Biochemist: The target is a helix-turn-helix domain-containing protein from Oscillospiraceae: MKVLNEPGVLSRSERFFATPSAMARSLFYYVTRVGHYYYDEQYDFSDRCDVAMQDSHKNFFLIFMRSGTMYFETSQSFSAERGQIALVDCHKPHRFYTDGPGESIWIHFDGANASAFFEQILALRNGRQVFDLAAAGRVEQEMAYIISGLRSAYMSEVDCSQRIYRILCALLFPHQERTGSLANDVIPQAVQFIASHLFEPLSVKRVAQEVNLSPSHFSRLFRSTTGFSPHEYIMLHRIDEAKTLLQSTALSVKEIAFRVGYRSEVNFITAFTDKTGLSPTQFRKNTF

The starting design is a 94-residue minibinder: SDVSSDDLSLSEARSLLRRAHRQFAADLYEAAEAGGSGAAEDFARAYRHFMSQVDRLMRRASPSDRSRLLRRVRLLLRKALRSLDFVLREAAPS

Where do they meet?

Structural biologist: Binder helices 1 and 3 lie across strands and loops of the target. Helix 1 meets target Y71, Y97 and the loop around S75. Helix 3 runs from the target's acidic E41, D44 and D99 toward its R48, P93 and R95. Every structure here, and every gain or loss in binding, is a computational estimate rather than a measurement.

Biochemist: Binder A25, on helix 1, grazes target E73, S77 and Y97. What is the expected affinity change for A25E?

Structural biologist: A large decrease, with no reliable bound arrangement, so the starting design remains the baseline. A charged group may be hard to accommodate here, where it would have to shed water beside the target's Y97 ring.

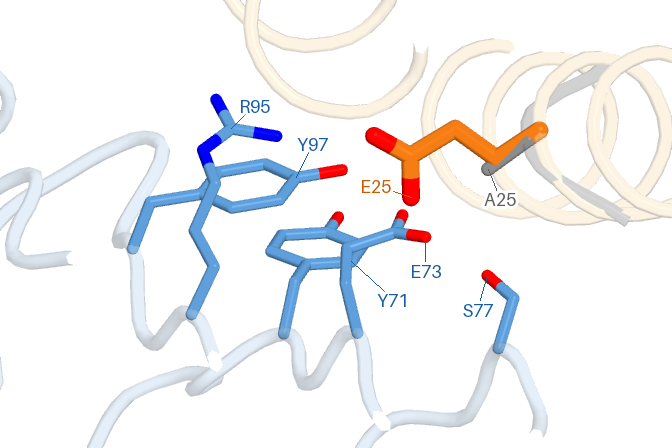
A25E overlaid on the baseline pose near target Y71, E73 and Y97, with the old side chain gray, the new one orange and target residues blue. These views use one predicted model apiece and draw its polar contacts as dashes; the text counts only contacts that most of the models share.

Biochemist: Binder E12 has no lasting target contact, while R89 on helix 3 sits near target R48. Is binding predicted to be better with E12G+R89G?

Structural biologist: Yes, better, and this becomes the baseline. G89 only brushes target R48, and binder R72 loses its salt bridge to target D99. Relieving repulsion between two arginines is a plausible benefit, though neither substitution is tested alone.

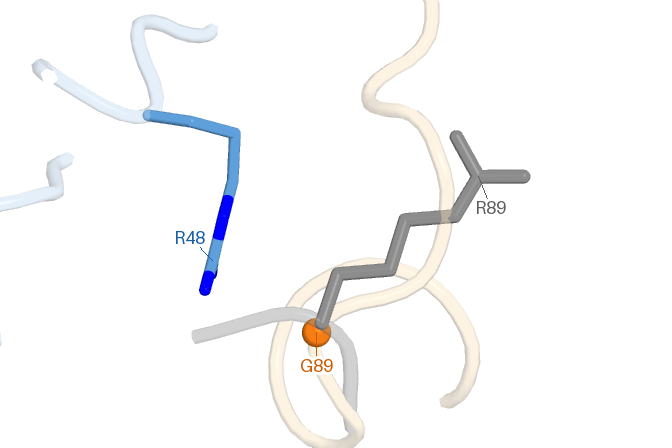
R89G beside target R48.

Biochemist: Binder A26 lightly touches target S77. K79, on helix 3, forms a salt bridge with target D44, hydrogen-bonds to the E41 and Y43 backbones, and rests against Y97. Is A26V+K79E predicted to bind more strongly?

Structural biologist: No, it appears to bind far more weakly, and no convincing complex emerges. Reversing the charge probably sets a carboxylate against target D44 while removing the lysine's hydrogen-bond donor. The valine could also contribute.

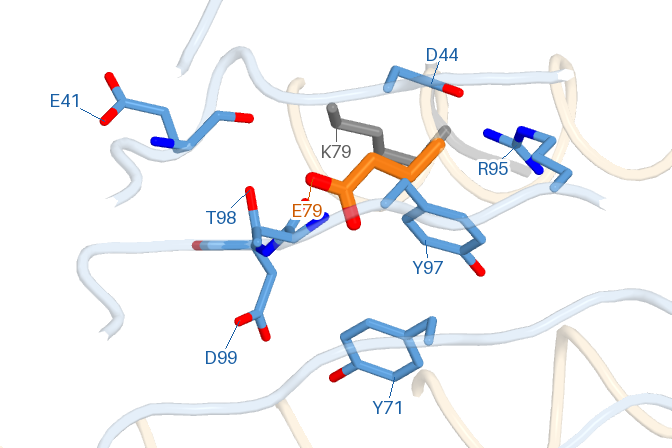
K79E overlaid on the baseline pose, with target E41, D44 and Y97.

Biochemist: Back at binder A25, which skims target S77 and Y97, what affinity change is expected for A25R?

Structural biologist: A large decrease. Yet the arginine lies against target Y71 and Y97, pairs with E73, and hydrogen-bonds to S77, Y97 and the F72 backbone. Elsewhere, salt bridges appear, but binder R18 and L75 lose their packing against target T69 and D99. The new contacts don't explain the loss; burying a long, charged side chain may cost more than they repay.

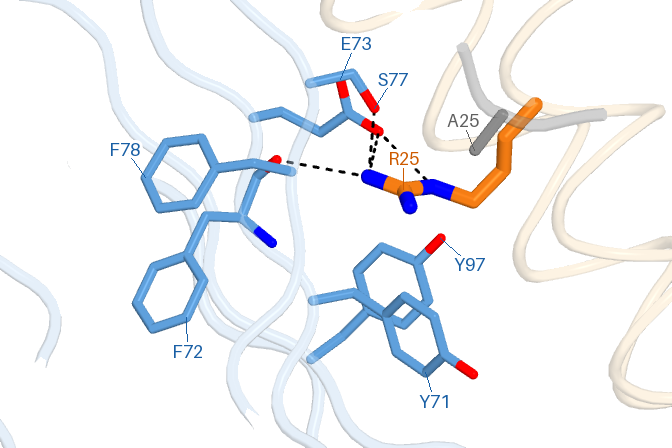
A25R among target Y71, F72, E73, S77 and Y97.

Biochemist: Binder G89 just reaches target R48, and the binder's loop residue P93 has no steady partner. Should G89K+P93K bind better, by the predictions?

Structural biologist: No, worse. K89 leans on target R48, while K93 bonds to that residue's backbone and forms a salt bridge with target D50. Bringing positive charge back beside R48 may outweigh those additions, as might losing the proline's rigidity.

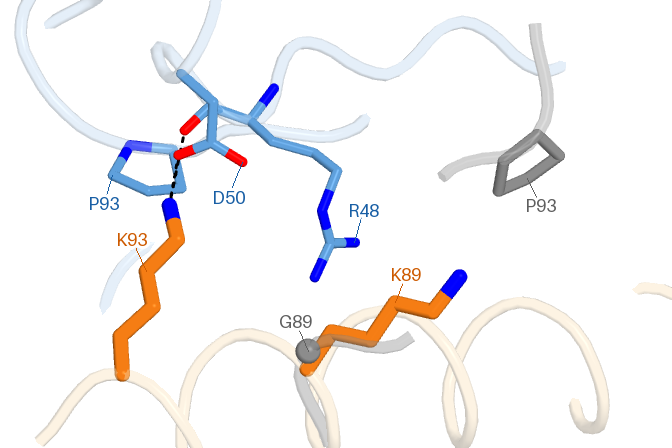
G89K+P93K near target R48, D50 and P93, with the old binder overlaid on the new pose.

Biochemist: Binder L75, on helix 3, rests against target E41 and D99, while loop residue A92 makes no regular contact. Is L75I+A92Y predicted to bind more strongly?

Structural biologist: No, it appears weaker. I75 keeps the same partners and Y92 finds none. On helix 1, binder R18 replaces R22 in pairing with target E81, and Y29 loses its hold on target S75. That suggests a shifted fit, which cannot be assigned to either substitution.

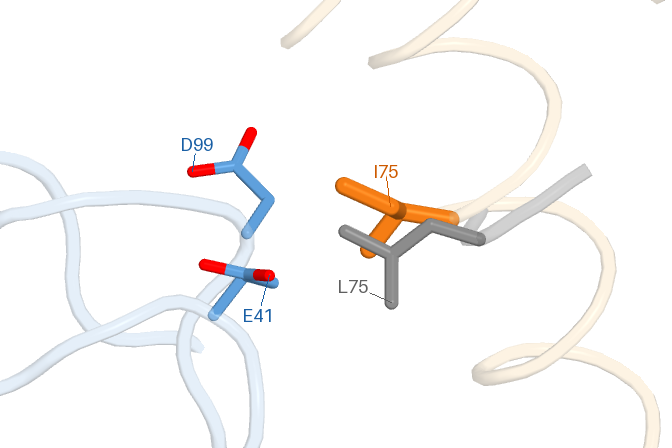
L75I beside target E41 and D99.

Biochemist: L75E+K79Q changes that same leucine and the lysine paired with target D44. What is the expected effect on affinity?

Structural biologist: A steep decrease, without a dependable docking. Glutamate adds negative charge beside target E41 and D99, and glutamine cannot form a salt bridge. Together they probably leave this acidic patch badly matched.

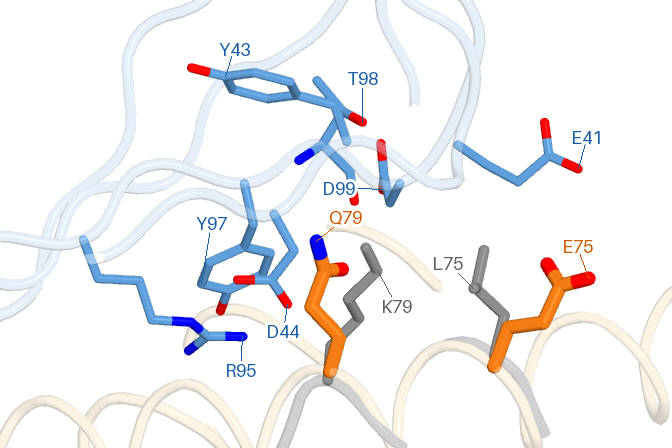
L75E+K79Q overlaid on the baseline pose, with target E41, Y43, D44 and D99.

Biochemist: Further along helix 3, binder R82 also pairs with target D44, and F86 nestles among target S46, R48, E73, P93, H94 and R95. Is modelled binding better with R82Y+F86S?

Structural biologist: No, much worse, and the binder has no clear placement. Tyrosine removes a positive charge, and serine is too small to cover the surface the phenyl ring does. Either loss could be responsible.

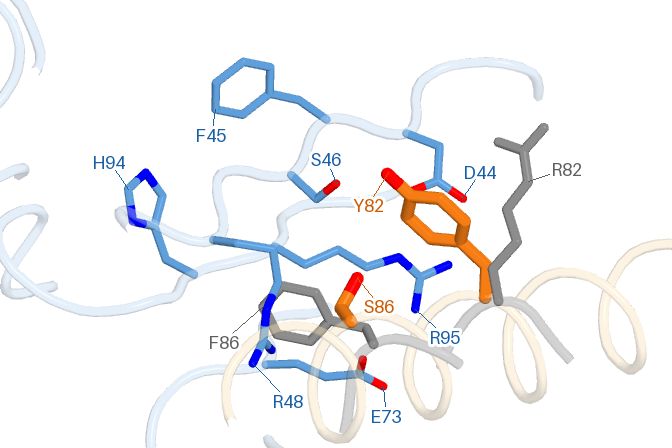
R82Y+F86S overlaid on the baseline pose, with target D44, S46, H94 and R95.

Biochemist: E33L+F86Q replaces that ring along with binder E33, a helix 1 residue with no consistent target contact. Is it predicted to bind more strongly?

Structural biologist: No, it appears far weaker, with no trustworthy pose. Since R82 is intact, suspicion falls on position 86, where flexible, polar glutamine would be a poor stand-in for a flat hydrophobic ring. An effect of E33L is not excluded.

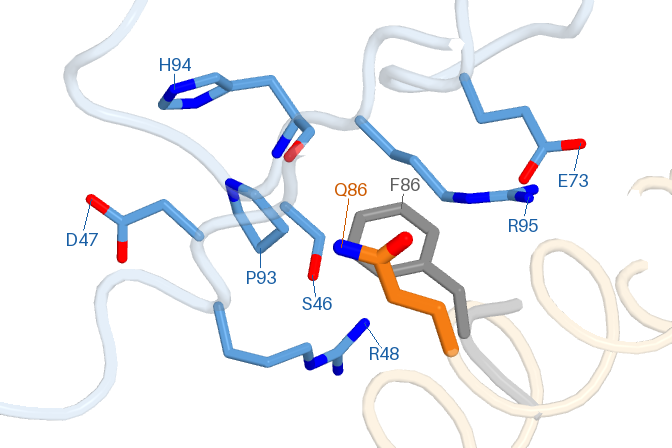
F86Q overlaid on the baseline pose, with target S46, P93, H94 and R95.

Biochemist: Binder H21, on helix 1, contacts target Y71 and Y97 and hydrogen-bonds to the latter. F86 still lies against target P93 through R95. What change in affinity is expected for H21D+F86R?

Structural biologist: A large decrease, leaving the binding geometry uncertain. Aspartate offers the tyrosines no ring to lie against, and arginine would bring positive charge near target R48 and R95. Both helices may lose their grip.

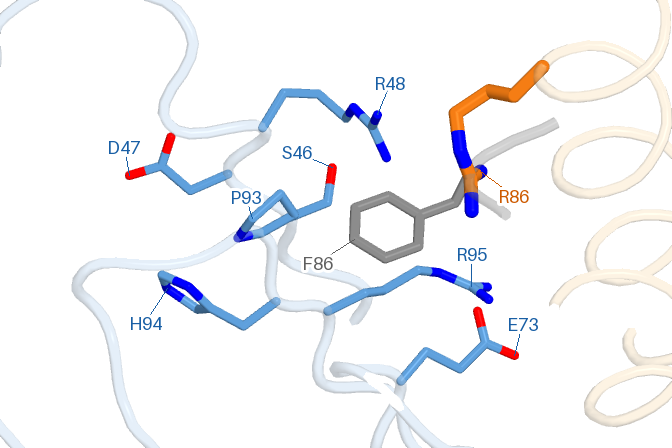
F86R overlaid on the baseline pose, with target R48, E73, P93 and R95.

Biochemist: Binder Y29, on helix 1, lies along target S75, Q76 and S77 and hydrogen-bonds to the backbone from T74 to Q76. Binder P93 remains unengaged. Does Y29N+P93T improve predicted binding?

Structural biologist: No, it is much worse, and no settled complex results. Asparagine can form hydrogen bonds but probably lacks the reach and surface to cover that target loop. This round doesn't separate its effect from the threonine's.

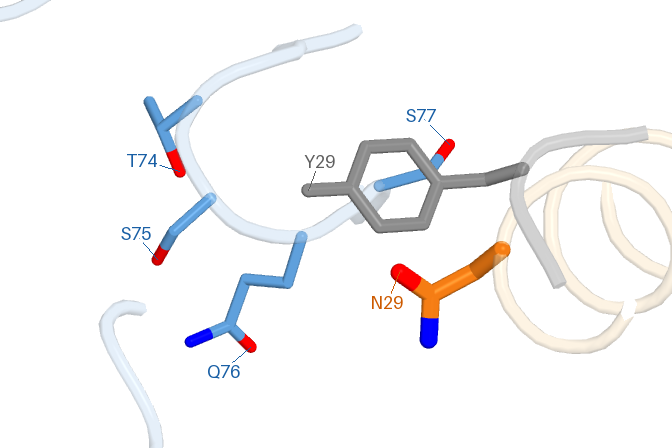
Y29N overlaid on the baseline pose, with target T74, S75, Q76 and S77.

Biochemist: Binder A25 still makes only glancing contact with target S77 and Y97. Is A25L predicted to bind more strongly?

Structural biologist: Yes, it appears stronger, and A25L joins the baseline. Leucine lightly touches target Y71 and E73 as well, and binder Y29 gains packing against E73, although a hydrogen bond and some packing are lost elsewhere. Set beside glutamate and arginine, this suggests the space by the target's tyrosines accepts extra bulk if it is nonpolar.

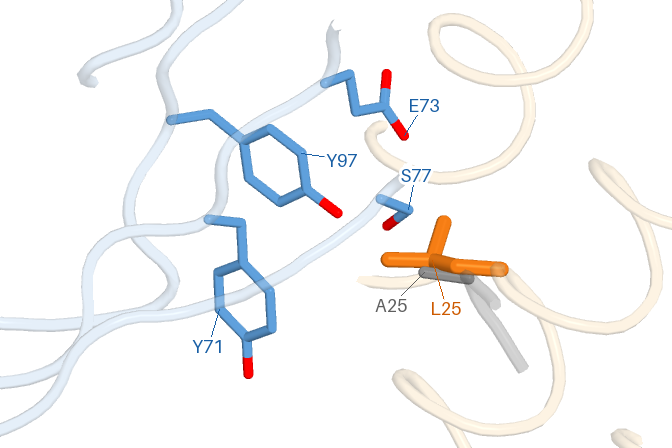
A25L among target Y71, E73, S77 and Y97.

Biochemist: Binder R18, on helix 1, now hydrogen-bonds to target T69 and pairs with D99, while F86 sits against target E73, P93, H94 and R95. What is the expected affinity change for R18M+F86W?

Structural biologist: A large drop, with no reliable placement. Methionine cannot reproduce arginine's polar contacts, and tryptophan, although aromatic, may be too large for phenylalanine's niche. Their shares of the loss are unknown.

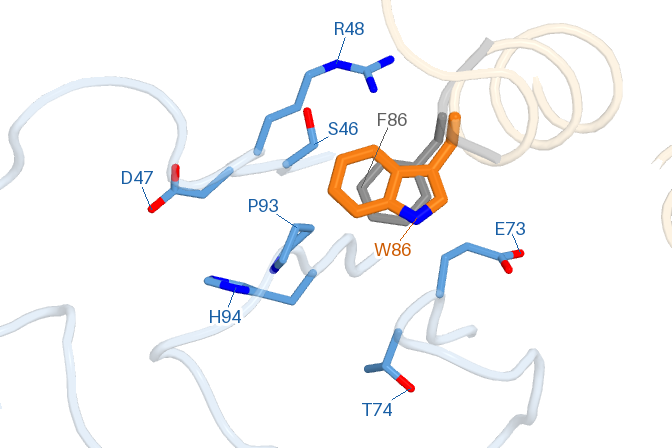
F86W near target S46, R48, E73, P93 and H94.

Biochemist: Binder R82 pairs with target D44 and hydrogen-bonds to S46, despite the nearby positive charge of R95. F86 occupies the same niche. Is binding expected to be better with R82Y+F86I?

Structural biologist: No, far worse, again without a credible complex. Branched isoleucine is hydrophobic but may fit poorly where a flat ring lies. However, both rounds containing R82Y fare badly, so the missing salt bridge could matter too.

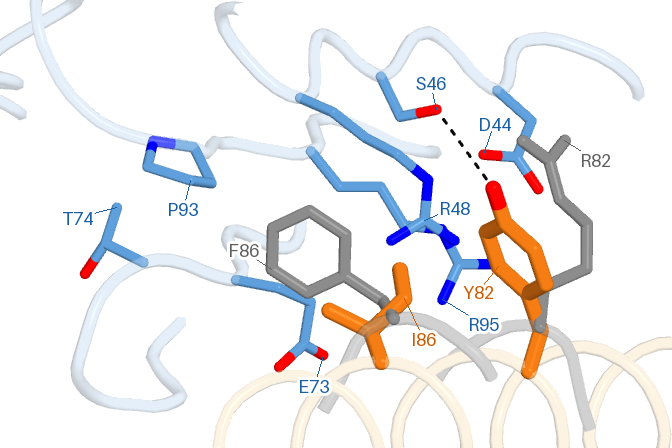
R82Y+F86I near target D44, S46, P93 and R95.

Biochemist: On helix 3, binder R72 hydrogen-bonds to the backbone of target D99, and D85 grazes target R48. Is R72Q+D85E predicted to bind more strongly?

Structural biologist: Yes, it appears stronger, and both substitutions carry forward. Q72 keeps the backbone bond, which needs no charge, while E85 has no persistent contact. The contacts offer no clear reason for the gain.

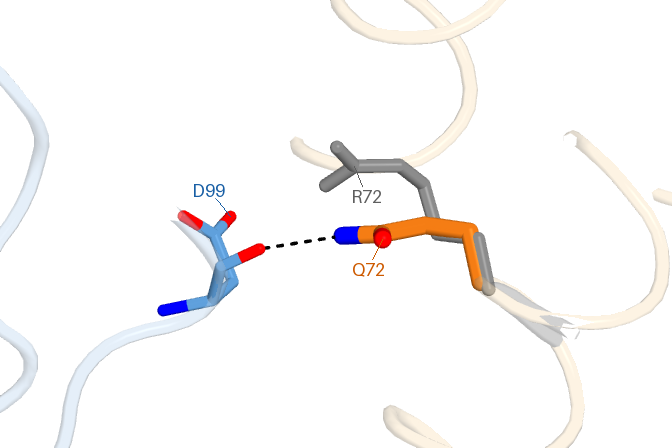
R72Q beside target D99.

Biochemist: In this baseline, neither binder A26 on helix 1 nor Y47 on helix 2 steadily touches the target. What affinity change is expected for A26D+Y47L?

Structural biologist: An increase, making this the baseline. Neither new side chain engages the target, but binder H21 and L25 settle against target Y97 and Y71, and Y29 hydrogen-bonds to target E73. Binder H21, Q72 and F86 lose hydrogen bonds. The benefit may be indirect, through a small adjustment in how the helices sit.

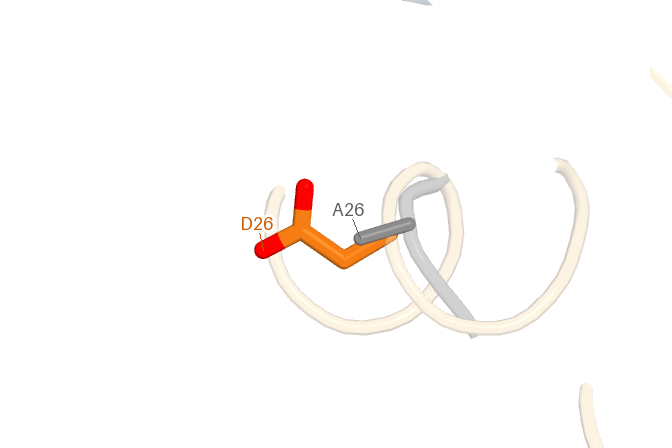
A26D, with no target residue near enough to be drawn.

Biochemist: Binder Y29 now holds target E73 and the stretch from S75 to S77. K79 pairs with target D44 and bonds to the E41, Y43 and T98 backbones. Is Y29T+K79Y predicted to bind more strongly?

Structural biologist: No, it appears much weaker, with no well-defined pose. Threonine is probably too short to span the target loop, and tyrosine lacks the compact positive tip that suits the acidic patch. Either or both may be at fault.

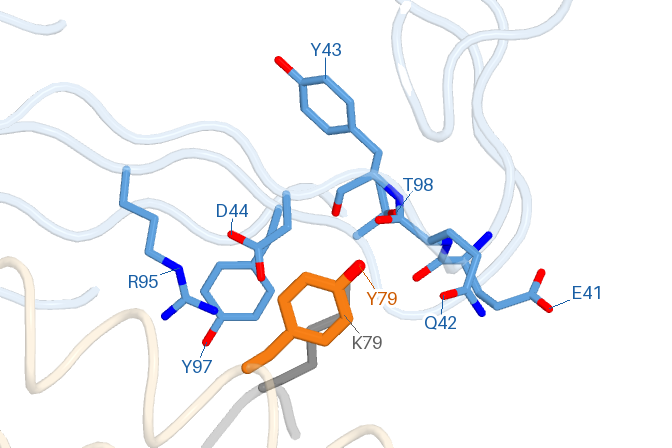
K79Y overlaid on the baseline pose, with target E41, Y43, D44 and T98.

Biochemist: Which design comes out best overall?

Structural biologist: The one carrying E12G+A25L+A26D+Y47L+R72Q+D85E+R89G. It is predicted to bind far better than the start, with a confidently modelled interface. Its sequence is: SDVSSDDLSLSGARSLLRRAHRQFLDDLYEAAEAGGSGAAEDFARALRHFMSQVDRLMRRASPSDRSRLLRQVRLLLRKALRSLEFVLGEAAPS

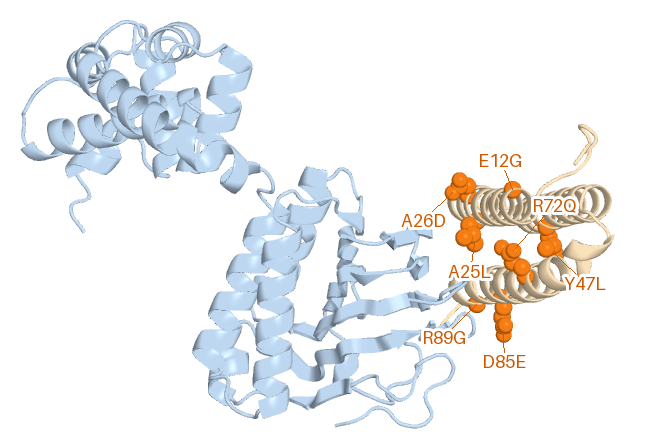
The final complex, with the target pale blue, the binder pale orange and side chains that differ from the start as orange spheres.

Biochemist: So what does this target want from a binder?

Structural biologist: On helix 3, the predictions favor positive K79 and R82 facing target D44, with the lysine also bonding to nearby backbone. They favor keeping L75 against target E41 and D99, and phenylalanine at 86 against target P93, H94 and R95. Binder S83 hydrogen-bonds to target E73 and R95, though it is never varied.

On helix 1, they favor rings at H21 and Y29, covering target Y97 and the S75 loop, with nonpolar leucine between them at 25 against target Y71. Binder R18 and R22 supply salt bridges to target D99 and E81.

They argue against charge at binder position 25, acids facing the target's acidic patch, positive side chains crowding target R48, and replacing binder Y29, K79 or F86. Only position 25 is tested by single substitutions, so the other preferences are inferred from paired changes.